# Editing a minibinder against a bacterial transposase-family protein

The target was a bacterial protein annotated as "Transposase and inactivated derivatives", possibly a single domain of it.

Target sequence: MNIFYLDPDPIRCAIFHGNKHVVKMILEYSQLLCAAHHLCDNVLCDDERAVLYKCTHQNHPCAVWVRGSKSHYDWLYRLFIALCDEYTHRYGKVHLTDQKLRHILLNCPISTDTPFIAPPQVMPDEYQGDDTVDAYRTYYRCGKADILAYTNRPTPDWL

Starting binder sequence: SKLKEIIKKLIDEDDEFFMFLIQFYQIIEQNGSEISAKEFFKELVDTLRENGFDDKAKLIKENVENVDEFAEDFEEIANEILDSLDGDDQ

Modelled complex:
Amino acid sequence: MNIFYLDPDPIRCAIFHGNKHVVKMILEYSQLLCAAHHLCDNVLCDDERAVLYKCTHQNHPCAVWVRGSKSHYDWLYRLFIALCDEYTHRYGKVHLTDQKLRHILLNCPISTDTPFIAPPQVMPDEYQGDDTVDAYRTYYRCGKADILAYTNRPTPDWL
Amino acid sequence: SKLKEIIKKLIDEDDEFFMFLIQFYQIIEQNGSEISAKEFFKELVDTLRENGFDDKAKLIKENVENVDEFAEDFEEIANEILDSLDGDDQ
Repeated sequence: MNIFYLDPDPIRCAIFHGNKHVVKMILEYSQLLCAAHHLCDNVLCDDERAVLYKCTHQNHPCAVWVRGSKSHYDWLYRLFIALCDEYTHRYGKVHLTDQKLRHILLNCPISTDTPFIAPPQVMPDEYQGDDTVDAYRTYYRCGKADILAYTNRPTPDWL
Repeated sequence: SKLKEIIKKLIDEDDEFFMFLIQFYQIIEQNGSEISAKEFFKELVDTLRENGFDDKAKLIKENVENVDEFAEDFEEIANEILDSLDGDDQ
């Protein structure tokens, strides 16, 4: 599980996700947001909580990062909805997780509001570096090239 | 099984169906599914109809002979797909 921090702006970050990552990461980012709801403040009613995905990776560095600050949760939520919109743009359909969780996950369960820091680098060590955006772009270029494709979107110029 | 081969052919022919199956399986697996093979089959068919895959839903429903075998075959197909995407993730 990675947060593919391909740009500091969540909308640009979403458009840089390859086709298969758009589909896969909508669910995986929603799991990180759901984990925060299980472990932090209860801001949902019982019916909303029943729709949440299970908390399965609570000690993963990305899961710890998301619940560490309201600014982290809100940034990831914006990436999540941008990816949902991206899926609809590329394929003309609404992702199943989007249908279930878009409005529920708007409710941030974290009251701690420390300044934003980049997500953890959890890709293989050979791609890691001082700047998190550059590290994840290198990971895409050098480690994920064989699975990348972009439907109804130009290929990012930094690939 | 015959149905397993039908699903593999449909995945190869239709990227939108491929993308849908990944979504559906990830949701079932990640939600810690406690459902029977019959419930899984019904949910898949219903969700396919709701999302514009009526032709695939009909084909799957017409060709299922054993829902337990279907659930195992579906899981195998879905895990093969997901493993191909996760290669070097930590």

All structures and binding outcomes here were predicted from modeled complexes, and none was measured.

## Candidate 1: G32Q

Binder G32, in the loop after helix 2, only grazed target K54. G32Q was evaluated for its effect on binding, and the prediction was favorable.

Q32 hydrogen-bonded to the backbone of target R49 and L52 and rested against K54, while binder Q30 gained a backbone-to-backbone hydrogen bond with K54. The long amide side chain probably anchored the loop in a way that glycine could not. G32Q entered the baseline, the best design so far.

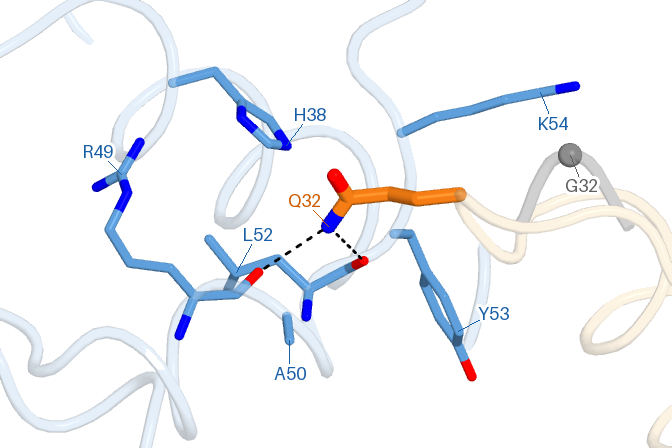
G32Q near target R49, L52 and K54, with the old binder overlaid on the new pose, the old residue in gray, the new side chain in orange and target residues in blue. The close-ups each come from a single predicted structure, whose polar contacts are dashed; the text goes by what most predictions agree on, which may be fewer bonds.

## Candidate 2: Q30M

Binder Q30, in helix 2, hydrogen-bonded to target Q31, lay against Q31 and Y53, and shared a backbone hydrogen bond with K54. Checked in silico, Q30M looked like a downgrade.

M30 touched target L27, Q31 and Y53 but kept neither hydrogen bond. Binder Q32 also lost its bonds to the target backbone. In this setting, the extra nonpolar contact apparently did not make up for a loosened loop. The edit was dropped.

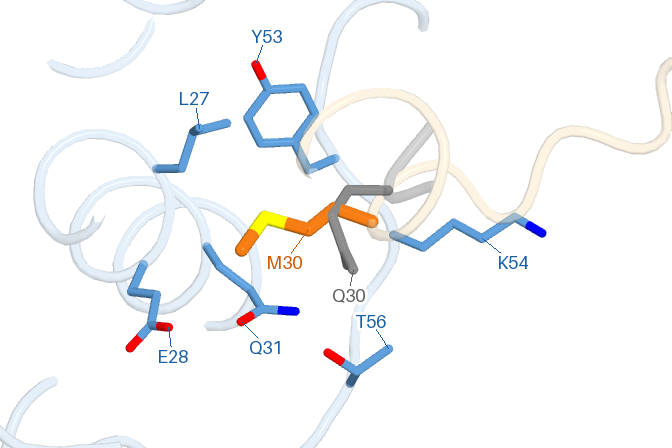
Q30M beside target L27, Q31, Y53 and K54.

## Candidate 3: F18Y and Q23L

Both edits fell in helix 2. Binder F18 brushed target K20, while Q23 hydrogen-bonded to target Y87 and the L96 backbone and nestled against H95 and L96. The pair was predicted to come out behind the baseline.

Y18 made no lasting target contact. L23 still touched H95 and L96, but leucine cannot form side-chain hydrogen bonds. Losing those bonds was the likelier cause, although the edits were not tried separately. Neither was kept.

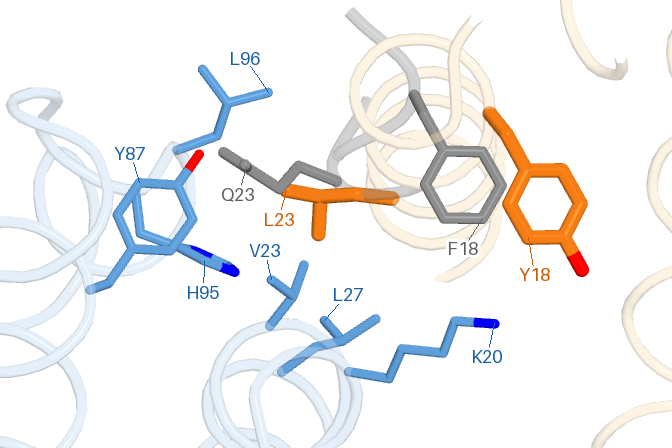
F18Y and Q23L with target K20, Y87, H95 and L96.

## Candidate 4: Q23R

Arginine replaced binder Q23, the hydrogen-bond partner of target Y87 and the L96 backbone. Q23R was a large predicted loss for binding.

The complex could not be modeled with confidence, so no new contacts could be read. Arginine is longer than glutamine and positively charged, and may not have fitted the space beside target H95 and L96. The baseline kept Q23.

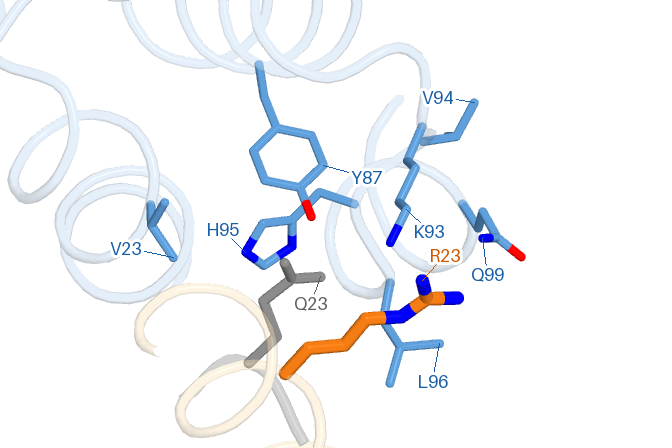
Q23R among target Y87, H95 and L96.

## Candidate 5: Q23E and D88L

Binder Q23 sat against target Y87, H95 and L96, and D88, in the C-terminal tail, formed a salt bridge with target K144. Once evaluated, this binder was expected to bind far more weakly than the baseline.

No reliable binding pose emerged. The edits put a negative charge at a neutral site and removed the charge that had paired with K144. This candidate alone could not show which mattered more, and both were discarded.

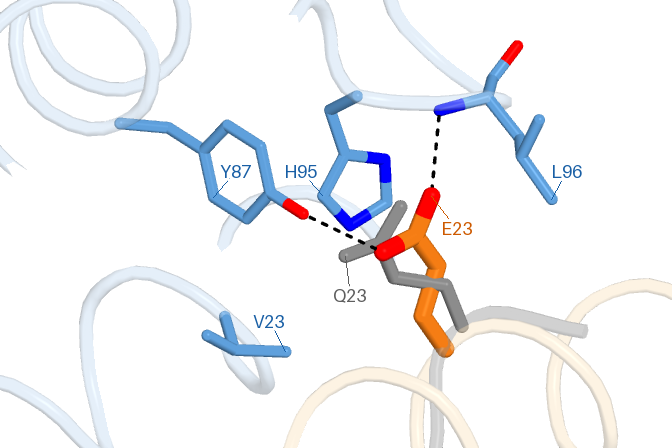
Q23E with target V23, Y87, H95 and L96.

## Candidate 6: I27K and E29I

In helix 2, binder I27 leaned on target Y53, L96 and K100, and the backbone of E29 hydrogen-bonded to target K54. When both edits were introduced, predicted binding was greatly weakened.

The binder's placement became uncertain. K27 would have brought a positive charge onto a largely nonpolar patch next to target K100, and I29 might have disturbed the end of the helix. Either could have been responsible, and the baseline stood.

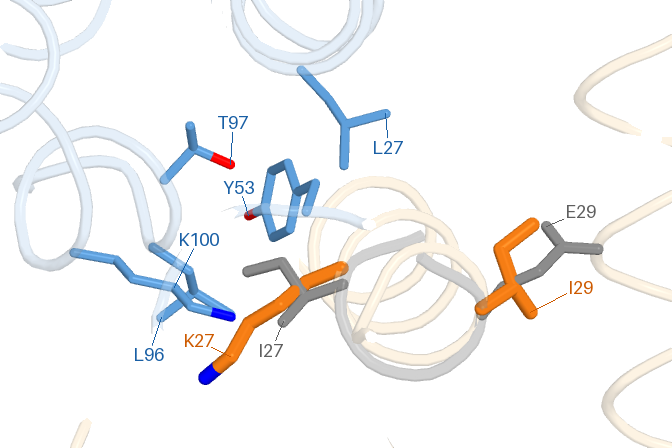
I27K and E29I near target Y53, L96 and K100.

## Candidate 7: Q32N

Binder Q32 reached from its loop to the backbone of target R49 and L52 and touched K54. Q32N was assessed for its effect on binding, and the computed call was unfavorable.

N32 held no consistent contact with the target, and binder Q30 lost its backbone bond to K54. Asparagine carries the same amide on a chain one carbon shorter, so reach seemed to matter here. Q32 stayed.

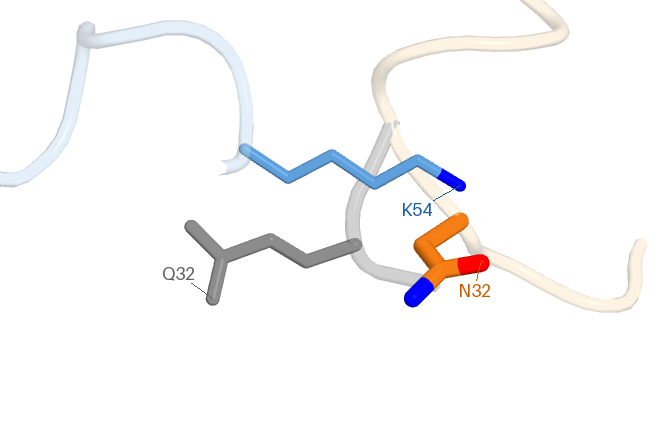
Q32N near target K54, with the old binder overlaid on the new pose.

## Candidate 8: Q23E

This time Q23E was made alone, at the binder residue bonded to target Y87 and the L96 backbone. In silico, it looked like a severe downgrade.

Again there was no trustworthy pose, so Q23E was enough to cause a large predicted loss without D88L. Glutamate has nearly the shape of glutamine, but it is charged and lacks the amide's hydrogen-bond donor, which probably made it a poor match. It was not adopted.

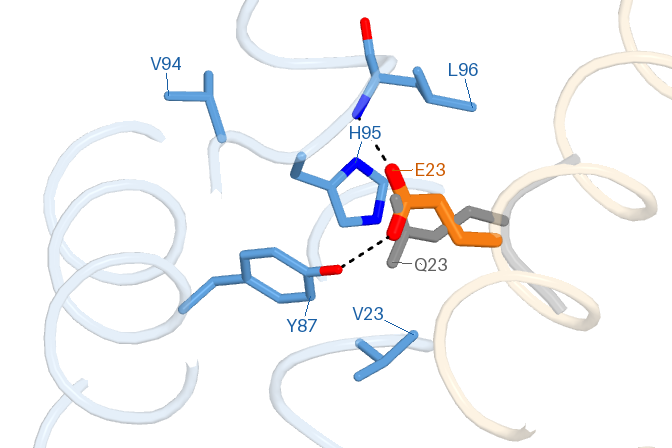
Q23E beside target Y87, V94, H95 and L96.

## Candidate 9: Q23N and D89Q

Binder Q23 linked target Y87 to the L96 backbone, and D89, in the tail, formed a salt bridge with target K24. If tested, this pair would be expected to fall far behind the baseline.

The modeling did not settle on a dependable complex. N23 may have been too short to reach both partners, and Q89 lacked the charge for a salt bridge. Their effects could not be separated, and neither was carried forward.

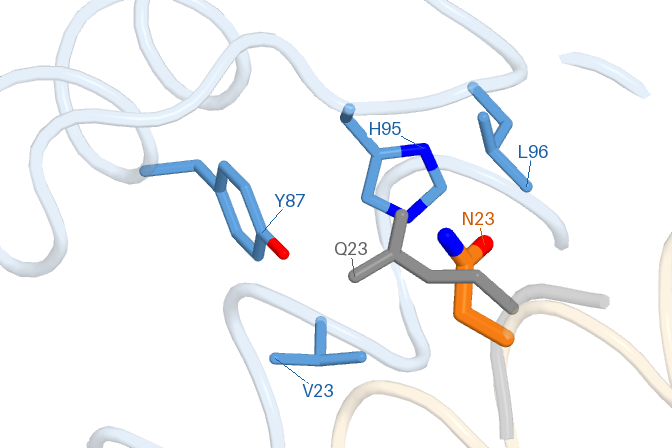
Q23N with target V23, Y87, H95 and L96.

## Candidate 10: T47I

Binder T47, in helix 3, rested on target L96. T47I was predicted to be roughly binding-neutral.

I47 touched the same leucine. Elsewhere, binder L82 picked up target K24 and D89 gained a hydrogen bond to target Y139, while binder N51 lost its bond to target Q99 and F53 left target K93. These shifts may have canceled out. The baseline retained T47.

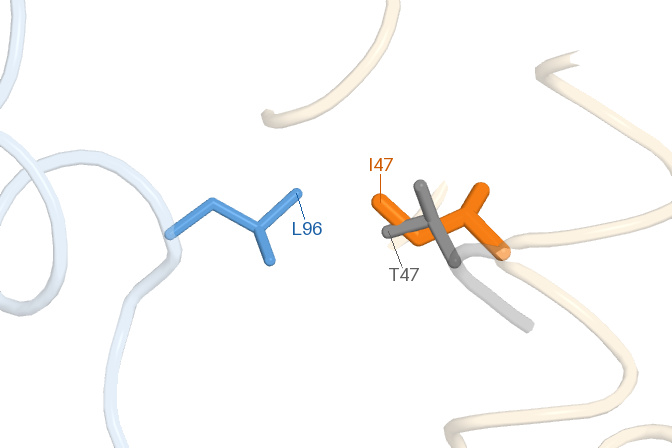
T47I against target L96.

## Candidate 11: L82W

Binder L82, in helix 5, had no persistent contact with the target. With L82W, the binder was predicted to bind more strongly than the baseline.

W82 lay across target K24 and L27. Nearby, the backbone of binder S84 gained a hydrogen bond to target K20 and D86 gained one to target H21, while in helix 2, E16 came to touch target K93. The broad indole ring probably bridged a gap that leucine had left, covering L27 and the nonpolar stem of K24. L82W joined the baseline.

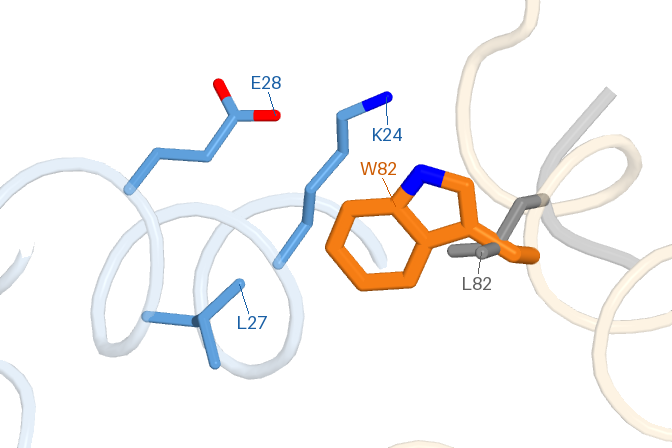
L82W beside target K24, L27 and E28.

## Candidate 12: I22M and N31T

Binder I22, in helix 2, made only light contact with target V23, and N31, in the following loop, hydrogen-bonded to target K100. Introducing the two edits sharply weakened predicted binding.

M22 settled against V23, but T31 had no stable target contact. Binder Q32 lost its bonds to target R49 and L52, and D86 lost contact with target K144. The branched threonine may have reshaped the loop, though a contribution from M22 could not be excluded. Both edits were set aside.

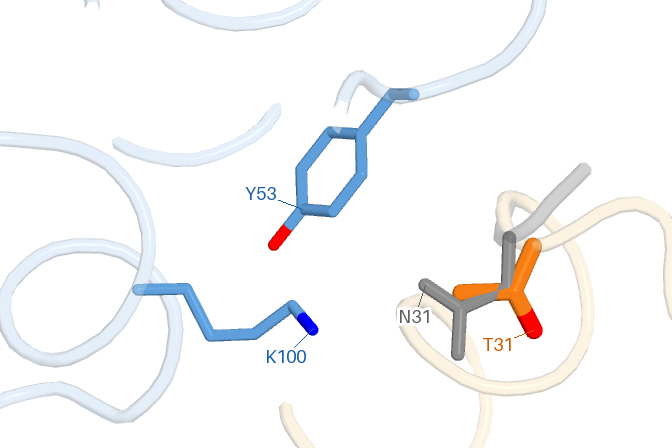
N31T near target Y53 and K100.

## Candidate 13: E16M and I27V

In helix 2, binder E16 touched target K93, and I27 contacted target Y53, L96 and K100. The pair was evaluated for its effect on binding, and the modeled verdict was favorable.

M16 kept K93 and added target Y91, plausibly because a flexible nonpolar chain suited both the aromatic ring and the lysine stem. The smaller V27 retained only Y53, and binder Q30 no longer packed against target Q31. The contacts pointed toward M16 as the source of the gain, but neither edit was isolated. Both entered the baseline.

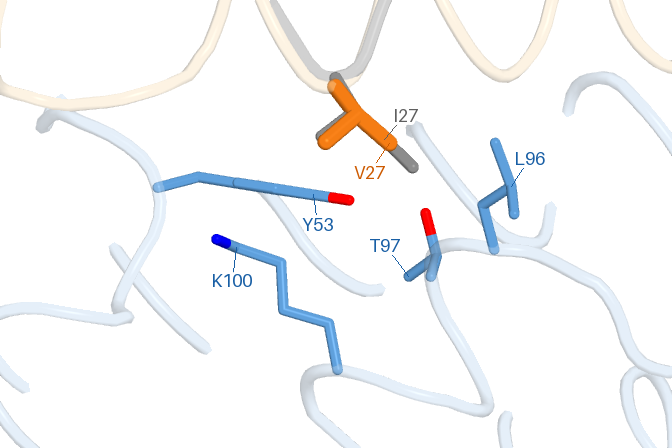
I27V with target Y53, L96 and K100.

## Candidate 14: Q30M and N31Q

Binder Q30 hydrogen-bonded to target Q31, touched Y53 and held its backbone bond with K54. Binder N31 hydrogen-bonded to target K100. Checked computationally, the pair looked like an upgrade.

M30 fitted against target L27, Q31 and Y53, this time preserving the backbone bond with K54. Binder Q31 only skimmed target Y53 and K54. Binder V27 gained contact with target K100, and D89 formed a backbone bond with target M1.

Q30M alone had lowered predicted binding in candidate 2, so its value seemed to depend on context. N31Q or the edits adopted in between may have let methionine pack without loosening the loop. Both edits were carried forward.

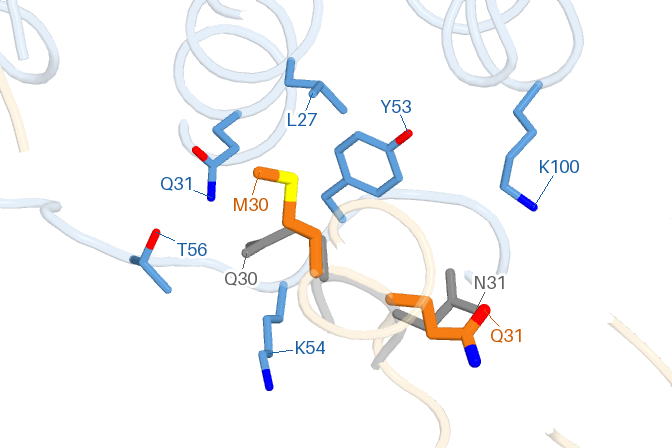
Q30M and N31Q with target L27, Q31, Y53, K54 and K100.

## Candidate 15: Q23E

Q23E was tried on the updated baseline, where binder Q23 still bonded to target Y87 and the L96 backbone and touched H95 and L96. It was predicted to finish behind the baseline.

The loss was milder than in candidate 8, and E23 kept the hydrogen bonds and packing in the model. In the tail, binder D89 lost its contacts with target N2 and F4. The local contacts did not explain the decline, though partly burying a charge may have been costly. Q23 remained.

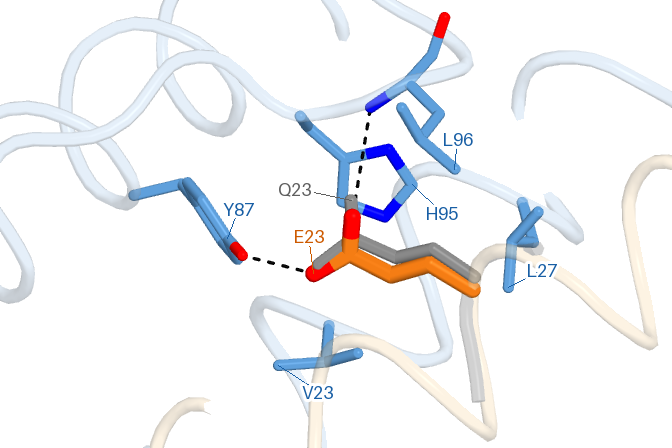
Q23E among target V23, Y87, H95 and L96.

## Candidate 16: S33P

Binder S33, in the loop after helix 2, made no sustained target contact. S33P was a computed loss for binding.

P33 touched target K54, and binder Q31 gained a hydrogen bond to the backbone of target V51. However, binder E29 lost its backbone bond to K54, and Q32 lost its bonds to target R49 and L52. Proline's rigid backbone probably pulled the loop out of its favored shape. The edit was not kept.

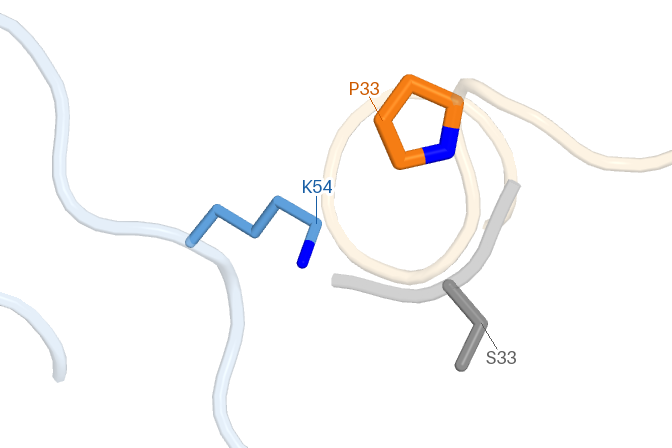
S33P near target K54, with the old binder overlaid on the new pose.

## The final design

Candidate 14 was the best overall, carrying E16M, I27V, Q30M, N31Q, G32Q and L82W. It was predicted to bind far better than the starting design, and its interface was modeled with confidence.

Final binder sequence: SKLKEIIKKLIDEDDMFFMFLIQFYQVIEMQQSEISAKEFFKELVDTLRENGFDDKAKLIKENVENVDEFAEDFEEIANEIWDSLDGDDQ

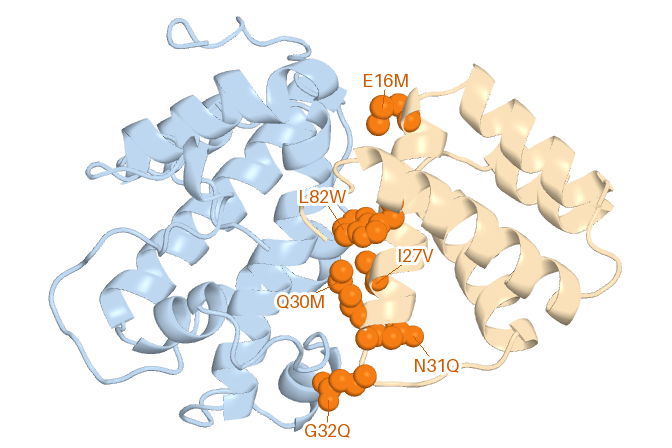
The whole final complex, with the target in pale blue, the binder in pale orange and side chains that differ from the start as orange spheres.

## What this target wants from a binder

The predictions favored an interface built on binder helix 2 and anchored by two glutamines. Q23 bonded to target Y87 and the L96 backbone, and no design that replaced it matched its baseline. Q32 reached the backbone of target R49 and L52, where glycine and asparagine fell short.

Around these anchors, the models favored nonpolar packing, most clearly from tryptophan at binder position 82, over target K24 and L27. M16 against target Y91 and K93, V27 against Y53, and M30 against L27, Q31 and Y53 also suited the surface, although each succeeded only within a pair of edits. Position 47 accepted threonine or isoleucine. In the tail, binder D86 paired with target K144 and D89 met the target's N-terminus, but neither was tested alone.

The predictions argued against a charge at binder position 23, a shorter side chain at 32 and proline at 33. Lysine at 27 and threonine at 31 were also suspect, on the weaker evidence of paired edits. Above all, new contacts did not pay off in the models when they came at the cost of the loop's hydrogen bonds to target R49, L52 and K54.